# Recognizing a loop-rich site on a MIP18 family-like protein

How can a small helical protein grip a surface made mostly of loops? The target, a MIP18 family-like domain-containing protein from the Bacteroidota/Chlorobiota group, mixes hydrophobic side chains with exposed backbone and an acidic group. A binder must cover the greasy parts without stranding polar atoms away from water. Every structure and outcome here is computed, and none comes from measurement.

Target sequence: MERDFLRDGREADDLSELEDGMVQVMRTIYDPEIPVPIWDLGLIYGWTIEDAPEADGKDVTVKMTLTAPNCPAAETLPAEVEQGVNALEGVAHAKIDLVFVPSYSMEMLSDEARLTLGFM

Starting 68-residue minibinder: SRREERAKIERIEALAERFAEENRDEVFADDFSRRVYDRARELFPGDGIARFMFRVKAFEFADEYRRQ

A model of the two together, with the target as the first chain:
Amino acid sequence: MERDFLRDGREADDLSELEDGMVQVMRTIYDPEIPVPIWDLGLIYGWTIEDAPEADGKDVTVKMTLTAPNCPAAETLPAEVEQGVNALEGVAHAKIDLVFVPSYSMEMLSDEARLTLGFM
Amino acid sequence: SRREERAKIERIEALAERFAEENRDEVFADDFSRRVYDRARELFPGDGIARFMFRVKAFEFADEYRRQ
């Protein structure tokens, strides 16, 4: 089954067990300068999940961005997400689709990130 | 206070806008990102959150010039 998740602030109870695990991975990964997880920074734009054609499990593509083009984290954060998602039970293959459209903006911070950073 | 925090945010945004305007002819230069990072360090040497906000806003304003 294919599933497209677009970032919209949906509550966790809409997520499958695999998707909950993906979010938990993304909550363990931090930007090197900002003390919040990349999930709360709004770096994850969404994902697609498909049945793997020749293996048990799912093929996952995570669409994500960075806080700036050419930032020092450009090779580190996508690799961490890929490794973390690929390690989840039920995932046959994970890859990252690194995009810069839409451009990152401060609107993408979650309420949790705003609270942690002192904006609320 | 919220008022003080909002004033800080507005100051950071104003500095980022000024930077993008001053460098508007260089927004496609290979070293533009490095210039943004360097300027953020000059302006906010002890404040990583302020540097983050400055960089995000500087790229937002630069994108406007990239579309001209």
């Amino acid at each position: 089954m294919e599933r497209d998740f677009l970032r919209d602030g949906r509550e966790a109870d809409d997520l499958s067990e695999l998707e909950d695990g993906m979010v938990q991975v993304m909550r363990t990964i931090y930007d090197p300068e900002i003390p919040v997880p990349i999930w709360d920074l709004g770096l994850i734009y969404g994902w697609t999940i498909e049945d793997a054609p020749e293996a048990d499990g799912k093929d996952v593509t995570v669409k994500m961005t960075l806080t700036a083009p050419n930032c020092p984290a450009a090779e580190t954060l996508p690799a961490e997400v890929e490794q973390g998602v690929n390690a989840l039970e039920g995932v046959a293959h994970a890859k990252i689709d690194l995009v810069f459209v839409p451009s990152y903006s401060m609107e993408m911070l979650s309420d949790e990130a705003r609270l942690t950073l002192g904006f609320m | 206070s919220r008022r003080e925090e909002r004033a800080k945010i507005e100051r950071i945004e104003a500095l980022a806008e000024r930077f993008a305007e001053e460098n508007r002819d260089e927004v496609f230069a290979d070293d533009f990102s490095r210039r943004v990072y360097d300027r953020a360090r000059e302006l906010f040497p002890g404040d990583g959150i302020a540097r983050f906000m400055f960089r995000v806003k500087a790229f937002e304003f630069a994108d406007e010039y990239r579309r001209q």

Initially, the binder's third helix supplies most of the interface, with contributions from the other two. Each step modifies the current lead, meaning the best design so far. Target residues are always labelled as such, and all others are the binder's.

## 1. Tyr37Lys

Tyr37Lys ranks worse than the starting design. The tyrosine, on helix 2, rests against target Cys71 and Pro72, whereas the lysine variant cannot be placed reliably. A charged group may suit this nonpolar patch poorly.

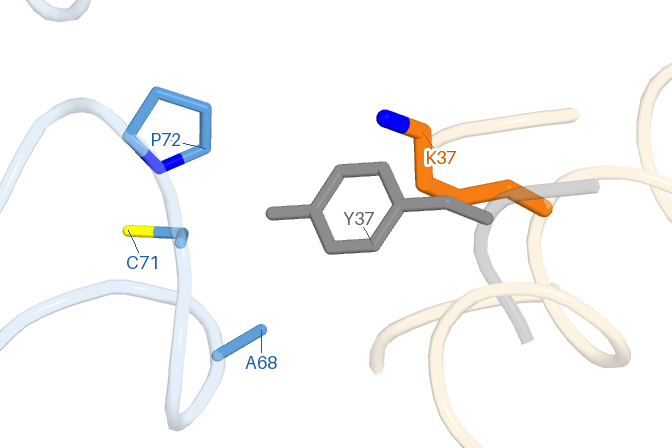
Tyr37Lys, with the old side chain gray, the new one orange, and target Ala68, Cys71 and Pro72 blue. Dashes in these pictures mark polar contacts in a single prediction; the description keeps to bonds found in a majority of the models.

## 2. Glu60Ser

Glu60Ser, on helix 3, is predicted to be tolerated. Contact with target Ser105 lapses while Tyr37 picks up target Ala68, perhaps in compensation. With no clear advantage, the swap is not kept.

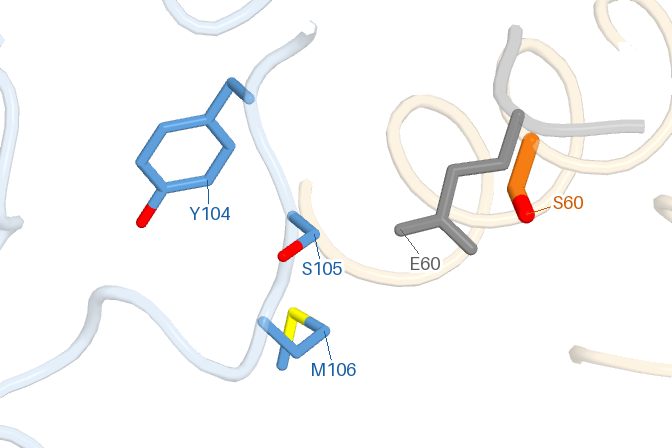
Glu60Ser beside target Tyr104, Ser105 and Met106.

## 3. Tyr37Met and Arg55Asn

Together, Tyr37Met and Arg55Asn leave the ranking about level, and the current lead stands. Methionine preserves the packing against target Cys71 and Pro72. On helix 3, asparagine gives up the salt bridge to target Glu33, while Phe52 gains target Leu109.

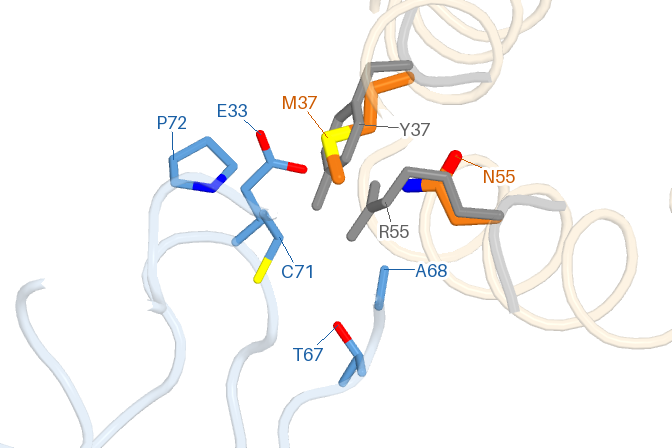
Tyr37Met and Arg55Asn with target Glu33, Cys71 and Pro72.

## 4. Glu5Gln and Ile9Asn

Glu5Gln and Ile9Asn, both on helix 1, are strongly favored by the calculation and are carried forward. Gln5 settles against target Gly118, which glutamate only grazed. Asn9 keeps isoleucine's contact with target Phe119 and adds a hydrogen bond to the target Gly118 backbone. Tyr37 and Phe52 also extend their packing. Glycine leaves its backbone accessible, which plausibly suits amide partners, though neither swap can be credited alone.

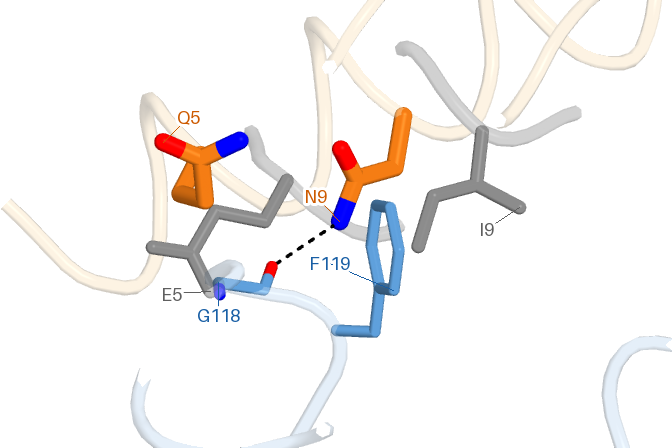
Glu5Gln and Ile9Asn with target Gly118 and Phe119.

## 5. Glu60Lys

With Glu60Lys, predicted binding is much weaker. In the current lead, Glu60 both touches target Ser105 and hydrogen-bonds to the target Met106 backbone. Lysine cannot accept such a bond and finds no steady partner. Helix 1 also loses its hold on target Gly118.

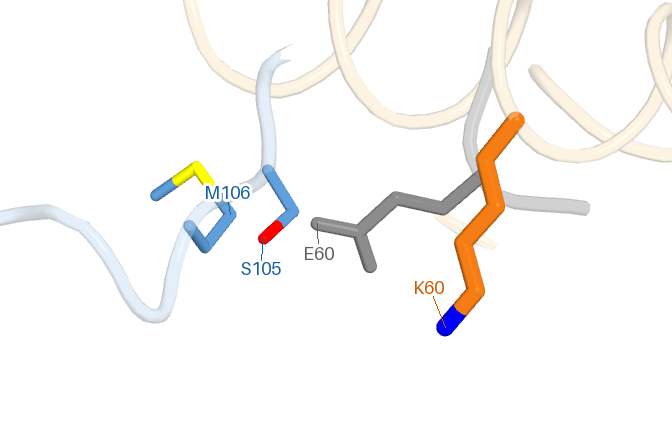
Glu60Lys beside target Ser105 and Met106.

## 6. Ser1Gly

Ser1Gly makes no appreciable difference to the ranking and is not retained. Neither residue, at the binder's amino terminus, engages the target steadily.

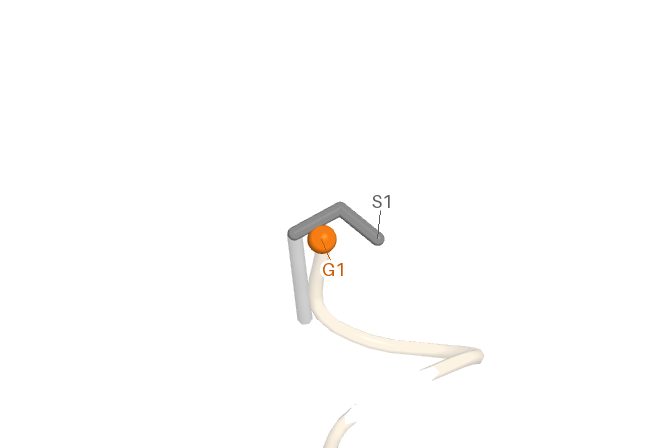
Ser1Gly, with no target residue near enough to draw.

## 7. Ile49Leu and Arg51Gln

The helix 3 pair Ile49Leu and Arg51Gln ranks far worse. Ile49 spans target Pro35, Leu117 and Phe119, of which leucine retains only Leu117. Glutamine forfeits Arg51's salt bridge to target Glu33, and Asn9 loses its backbone bond. Altered branching, lost charge or both could be responsible.

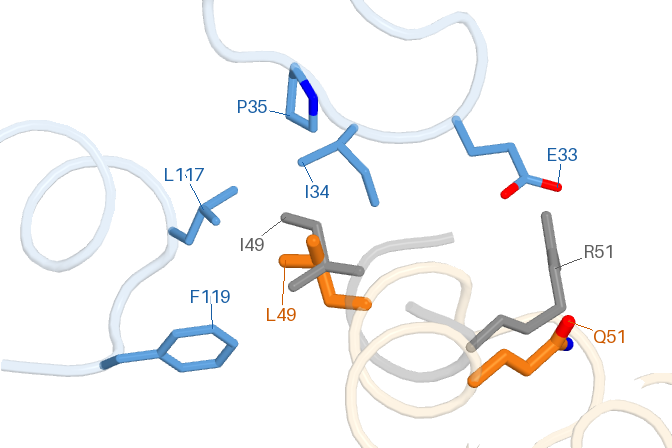
Ile49Leu and Arg51Gln with target Glu33, Pro35, Leu117 and Phe119.

## 8. Glu60Tyr

The calculation strongly disfavors Glu60Tyr. The ring replaces neither of glutamate's contacts, with target Ser105 and Met106, and helix 1 again releases target Gly118. Since serine was tolerated in an earlier lead, bulk may matter here alongside the missing carboxylate.

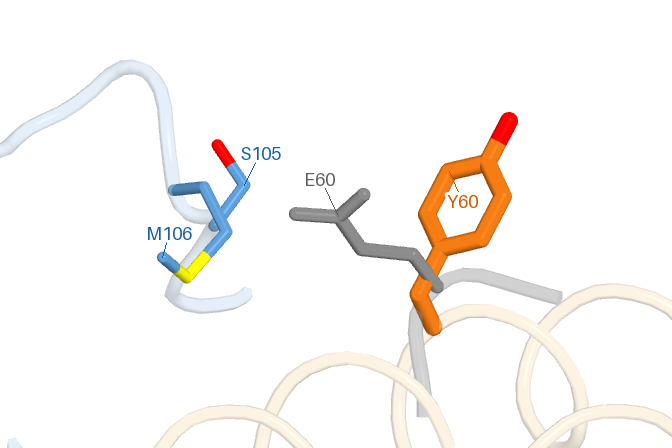
Glu60Tyr beside target Ser105 and Met106.

## 9. Gln5Arg and Asn9Val

Gln5Arg with Asn9Val is predicted to be very damaging. Arginine still lies against target Gly118, but valine has no polar side-chain group to bond with that backbone and also loses target Phe119. Packing thins at Tyr37, Ile49 and Phe52, suggesting that helix 1 helps seat the wider interface.

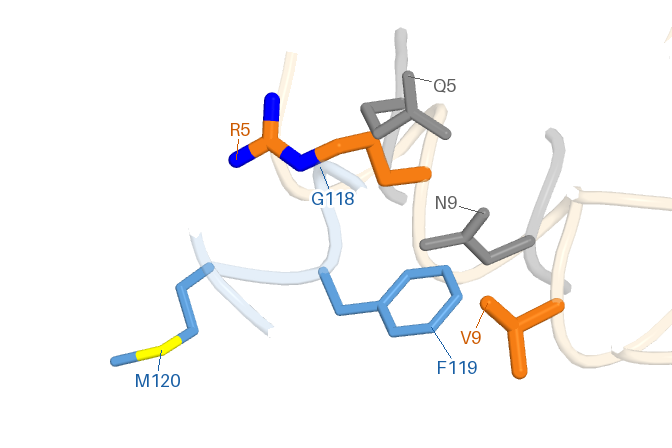
Gln5Arg and Asn9Val with target Gly118, Phe119 and Met120.

## 10. Phe52Thr and Arg55Gln

Predicted binding is far weaker after Phe52Thr and Arg55Gln. Phe52 occupies a largely hydrophobic pocket lined by target Ile34, Leu41, Thr67, Tyr104, Met106, Leu109 and Phe119, while Arg55 pairs with target Glu33. The variant has no trustworthy modelled arrangement, so an underfilled pocket and a lost charge pair are only likely explanations.

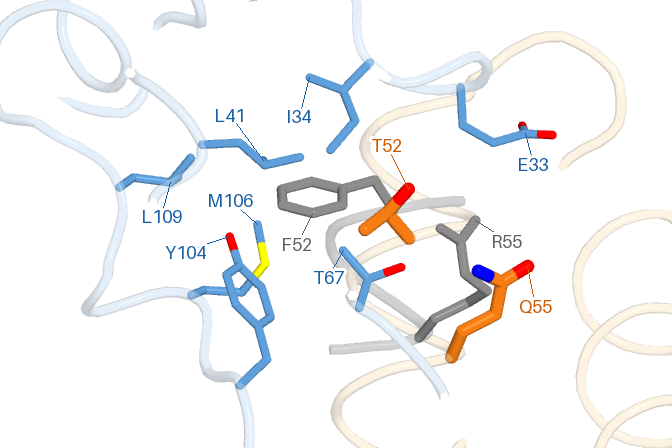
Phe52Thr and Arg55Gln with target Glu33, Ile34, Leu41, Tyr104 and Met106.

## 11. Phe52Tyr and Glu60Gln

Combining Phe52Tyr with Glu60Gln ranks much worse. Tyrosine hydrogen-bonds to target Tyr104 but loses target Leu109 and Phe119, and glutamine merely brushes target Ser105 and Met106. Asn9's backbone bond also disappears. The new hydrogen bond apparently cannot repay these losses.

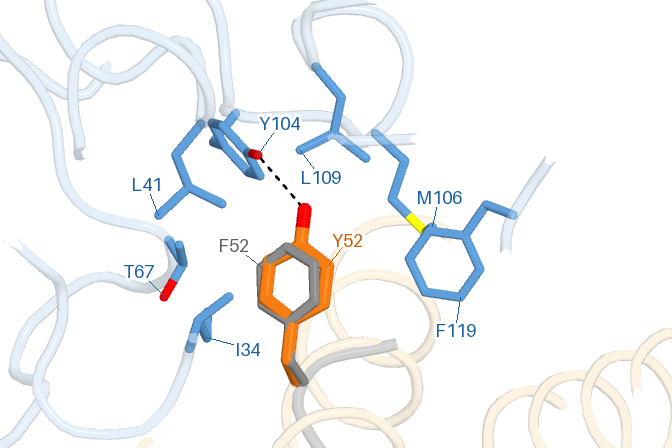
Phe52Tyr among target Ile34, Tyr104, Met106, Leu109 and Phe119.

## 12. Phe52Leu

Phe52Leu alone is heavily disfavored by the calculation. Phenylalanine's extensive packing gives way to a complex too uncertain to interpret. Leucine is also nonpolar, so the pocket probably needs the ring's size and flat shape as well.

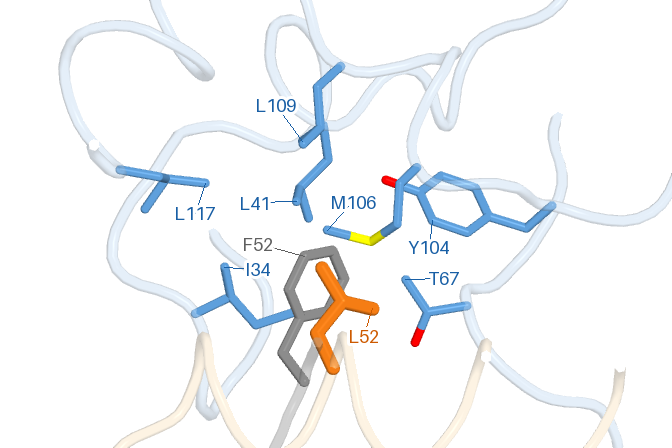
Phe52Leu among target Ile34, Leu41, Tyr104, Met106 and Leu109.

## 13. Phe52Tyr and Val56Leu

Phe52Tyr and Val56Leu together give much weaker predicted binding. Tyrosine keeps most pocket contacts and again bonds to target Tyr104. Leucine, like valine, meets target Tyr104, Ser105 and Met106. However, Phe59 leaves target Pro69 and Glu60 loses its contacts, as though added bulk displaces this part of helix 3. Burying a hydroxyl may also be costly.

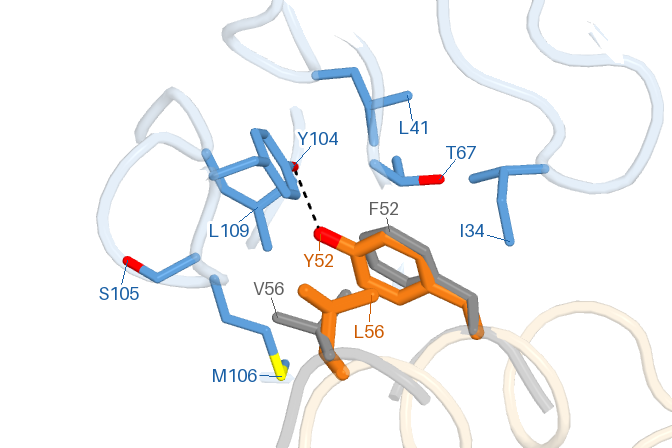
Phe52Tyr and Val56Leu with target Ile34, Tyr104, Ser105 and Met106.

## 14. Met53Phe

Met53Phe, on helix 3, is predicted to be advantageous and enters the current lead. Where methionine was touching only target Phe119, phenylalanine also reaches target Met106. A broad, rigid ring seems well suited to bridging these hydrophobic side chains.

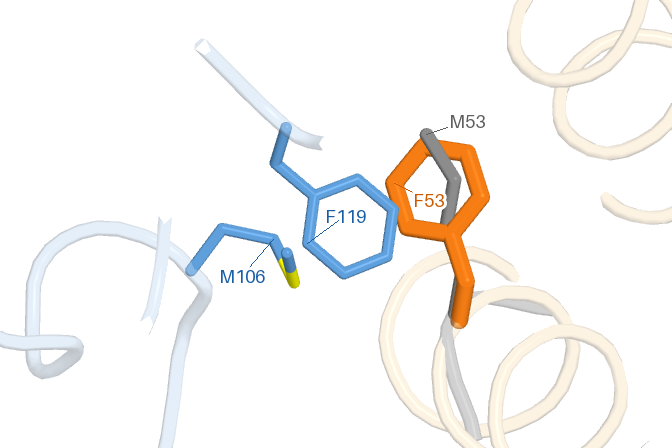
Met53Phe with target Met106 and Phe119.

## 15. Glu26Leu and Gly48Pro

Glu26Leu with Gly48Pro ranks better, and both swaps are kept. Position 26, on helix 1, has no steady target contact before or after. Gly48 skims target Glu33, and proline adds only a glancing approach to target Ile34. These contacts do not explain the gain, although proline might stiffen the start of helix 3.

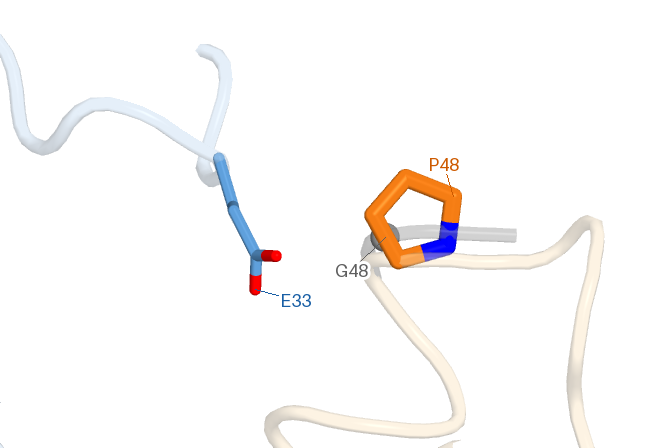
Gly48Pro near target Glu33.

## 16. Tyr37Asn and Arg51His

The calculation disfavors Tyr37Asn with Arg51His. Asparagine abandons the tyrosine's packing, now on target Ala68 and Pro72, and histidine loses the salt bridge to target Glu33. Arg55 also leaves that glutamate for target Thr67 and Ala68. Both nonpolar cover and charge pairing suffer, and either may contribute.

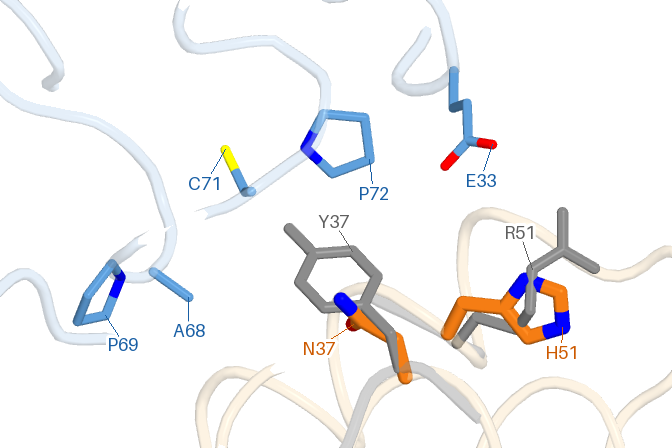
Tyr37Asn and Arg51His with target Glu33, Ala68 and Pro72.

## 17. Asp63Gly

Asp63Gly weakens predicted binding. The aspartate, originally hydrogen-bonded to target Ser103, only grazes it in the current lead, and glycine makes no steady contact. So small a loss explains little, but glycine's flexibility may destabilize helix 3.

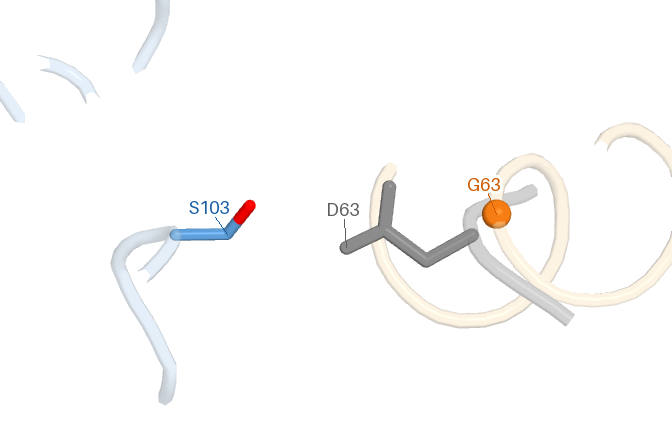
Asp63Gly near target Ser103.

## 18. Tyr37Ile and Ile49Tyr

Tyr37Ile plus Ile49Tyr ranks far worse. Position 37 trades target Ala68 and Pro72 for target Cys71, while Tyr49 keeps target Pro35 and Leu117 but misses target Phe119. Glu60 slips off target Ser105. New polar links, from Arg41 to target Glu33 and Arg55 to target Thr67, apparently fail to offset the altered packing.

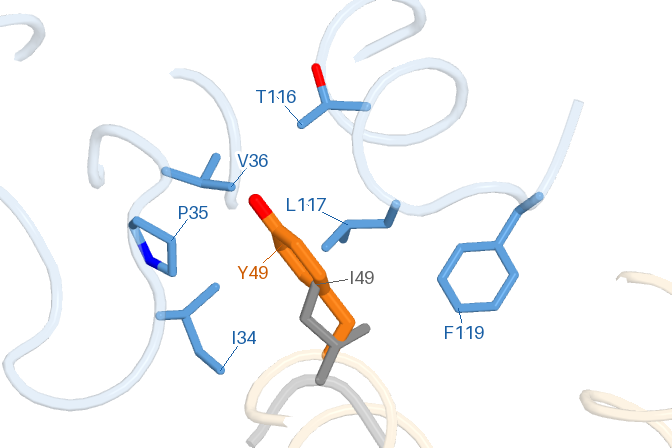
Ile49Tyr among target Pro35, Leu117 and Phe119.

## The resulting design

The best design comes from step 15 and carries Glu5Gln, Ile9Asn, Glu26Leu, Gly48Pro and Met53Phe. It ranks far better than the start, and its interface is predicted with confidence.

Final sequence: SRREQRAKNERIEALAERFAEENRDLVFADDFSRRVYDRARELFPGDPIARFFFRVKAFEFADEYRRQ

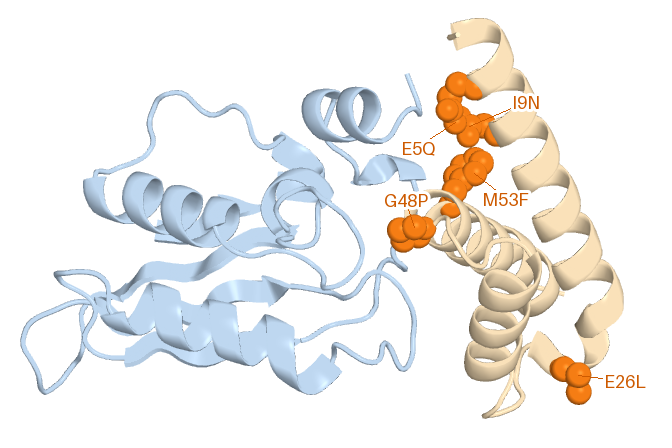
The final complex, with the target pale blue, the binder pale orange and side chains that differ from the start as orange spheres.

## What this target wants from a binder

The predictions favor a closely fitted hydrophobic center: phenylalanine at 52 in the pocket, another at 53 across target Met106 and Phe119, and isoleucine at 49 against target Pro35, Leu117 and Phe119. Val56, Phe59 and Tyr37 extend this packing over the loops, and methionine may also serve at 37.

Around that center, the favored designs pair polar side chains with exposed backbone: Asn9, accompanied by Gln5, at target Gly118, Ser33 at target Pro69, and Glu60 at target Met106. Arg51 and Arg55 meet the charge of target Glu33, although Arg55 appears replaceable in at least one setting. Leu26 and Pro48 are favored jointly, despite little direct contact.

The calculations argue against shrinking residue 52, placing lysine at 37, lysine or tyrosine at 60, or glycine at 63. Tyrosine at 52, reshaping 49, enlarging 56, and removing Asn9 or Arg51 also look unfavorable, though that evidence comes only from paired swaps.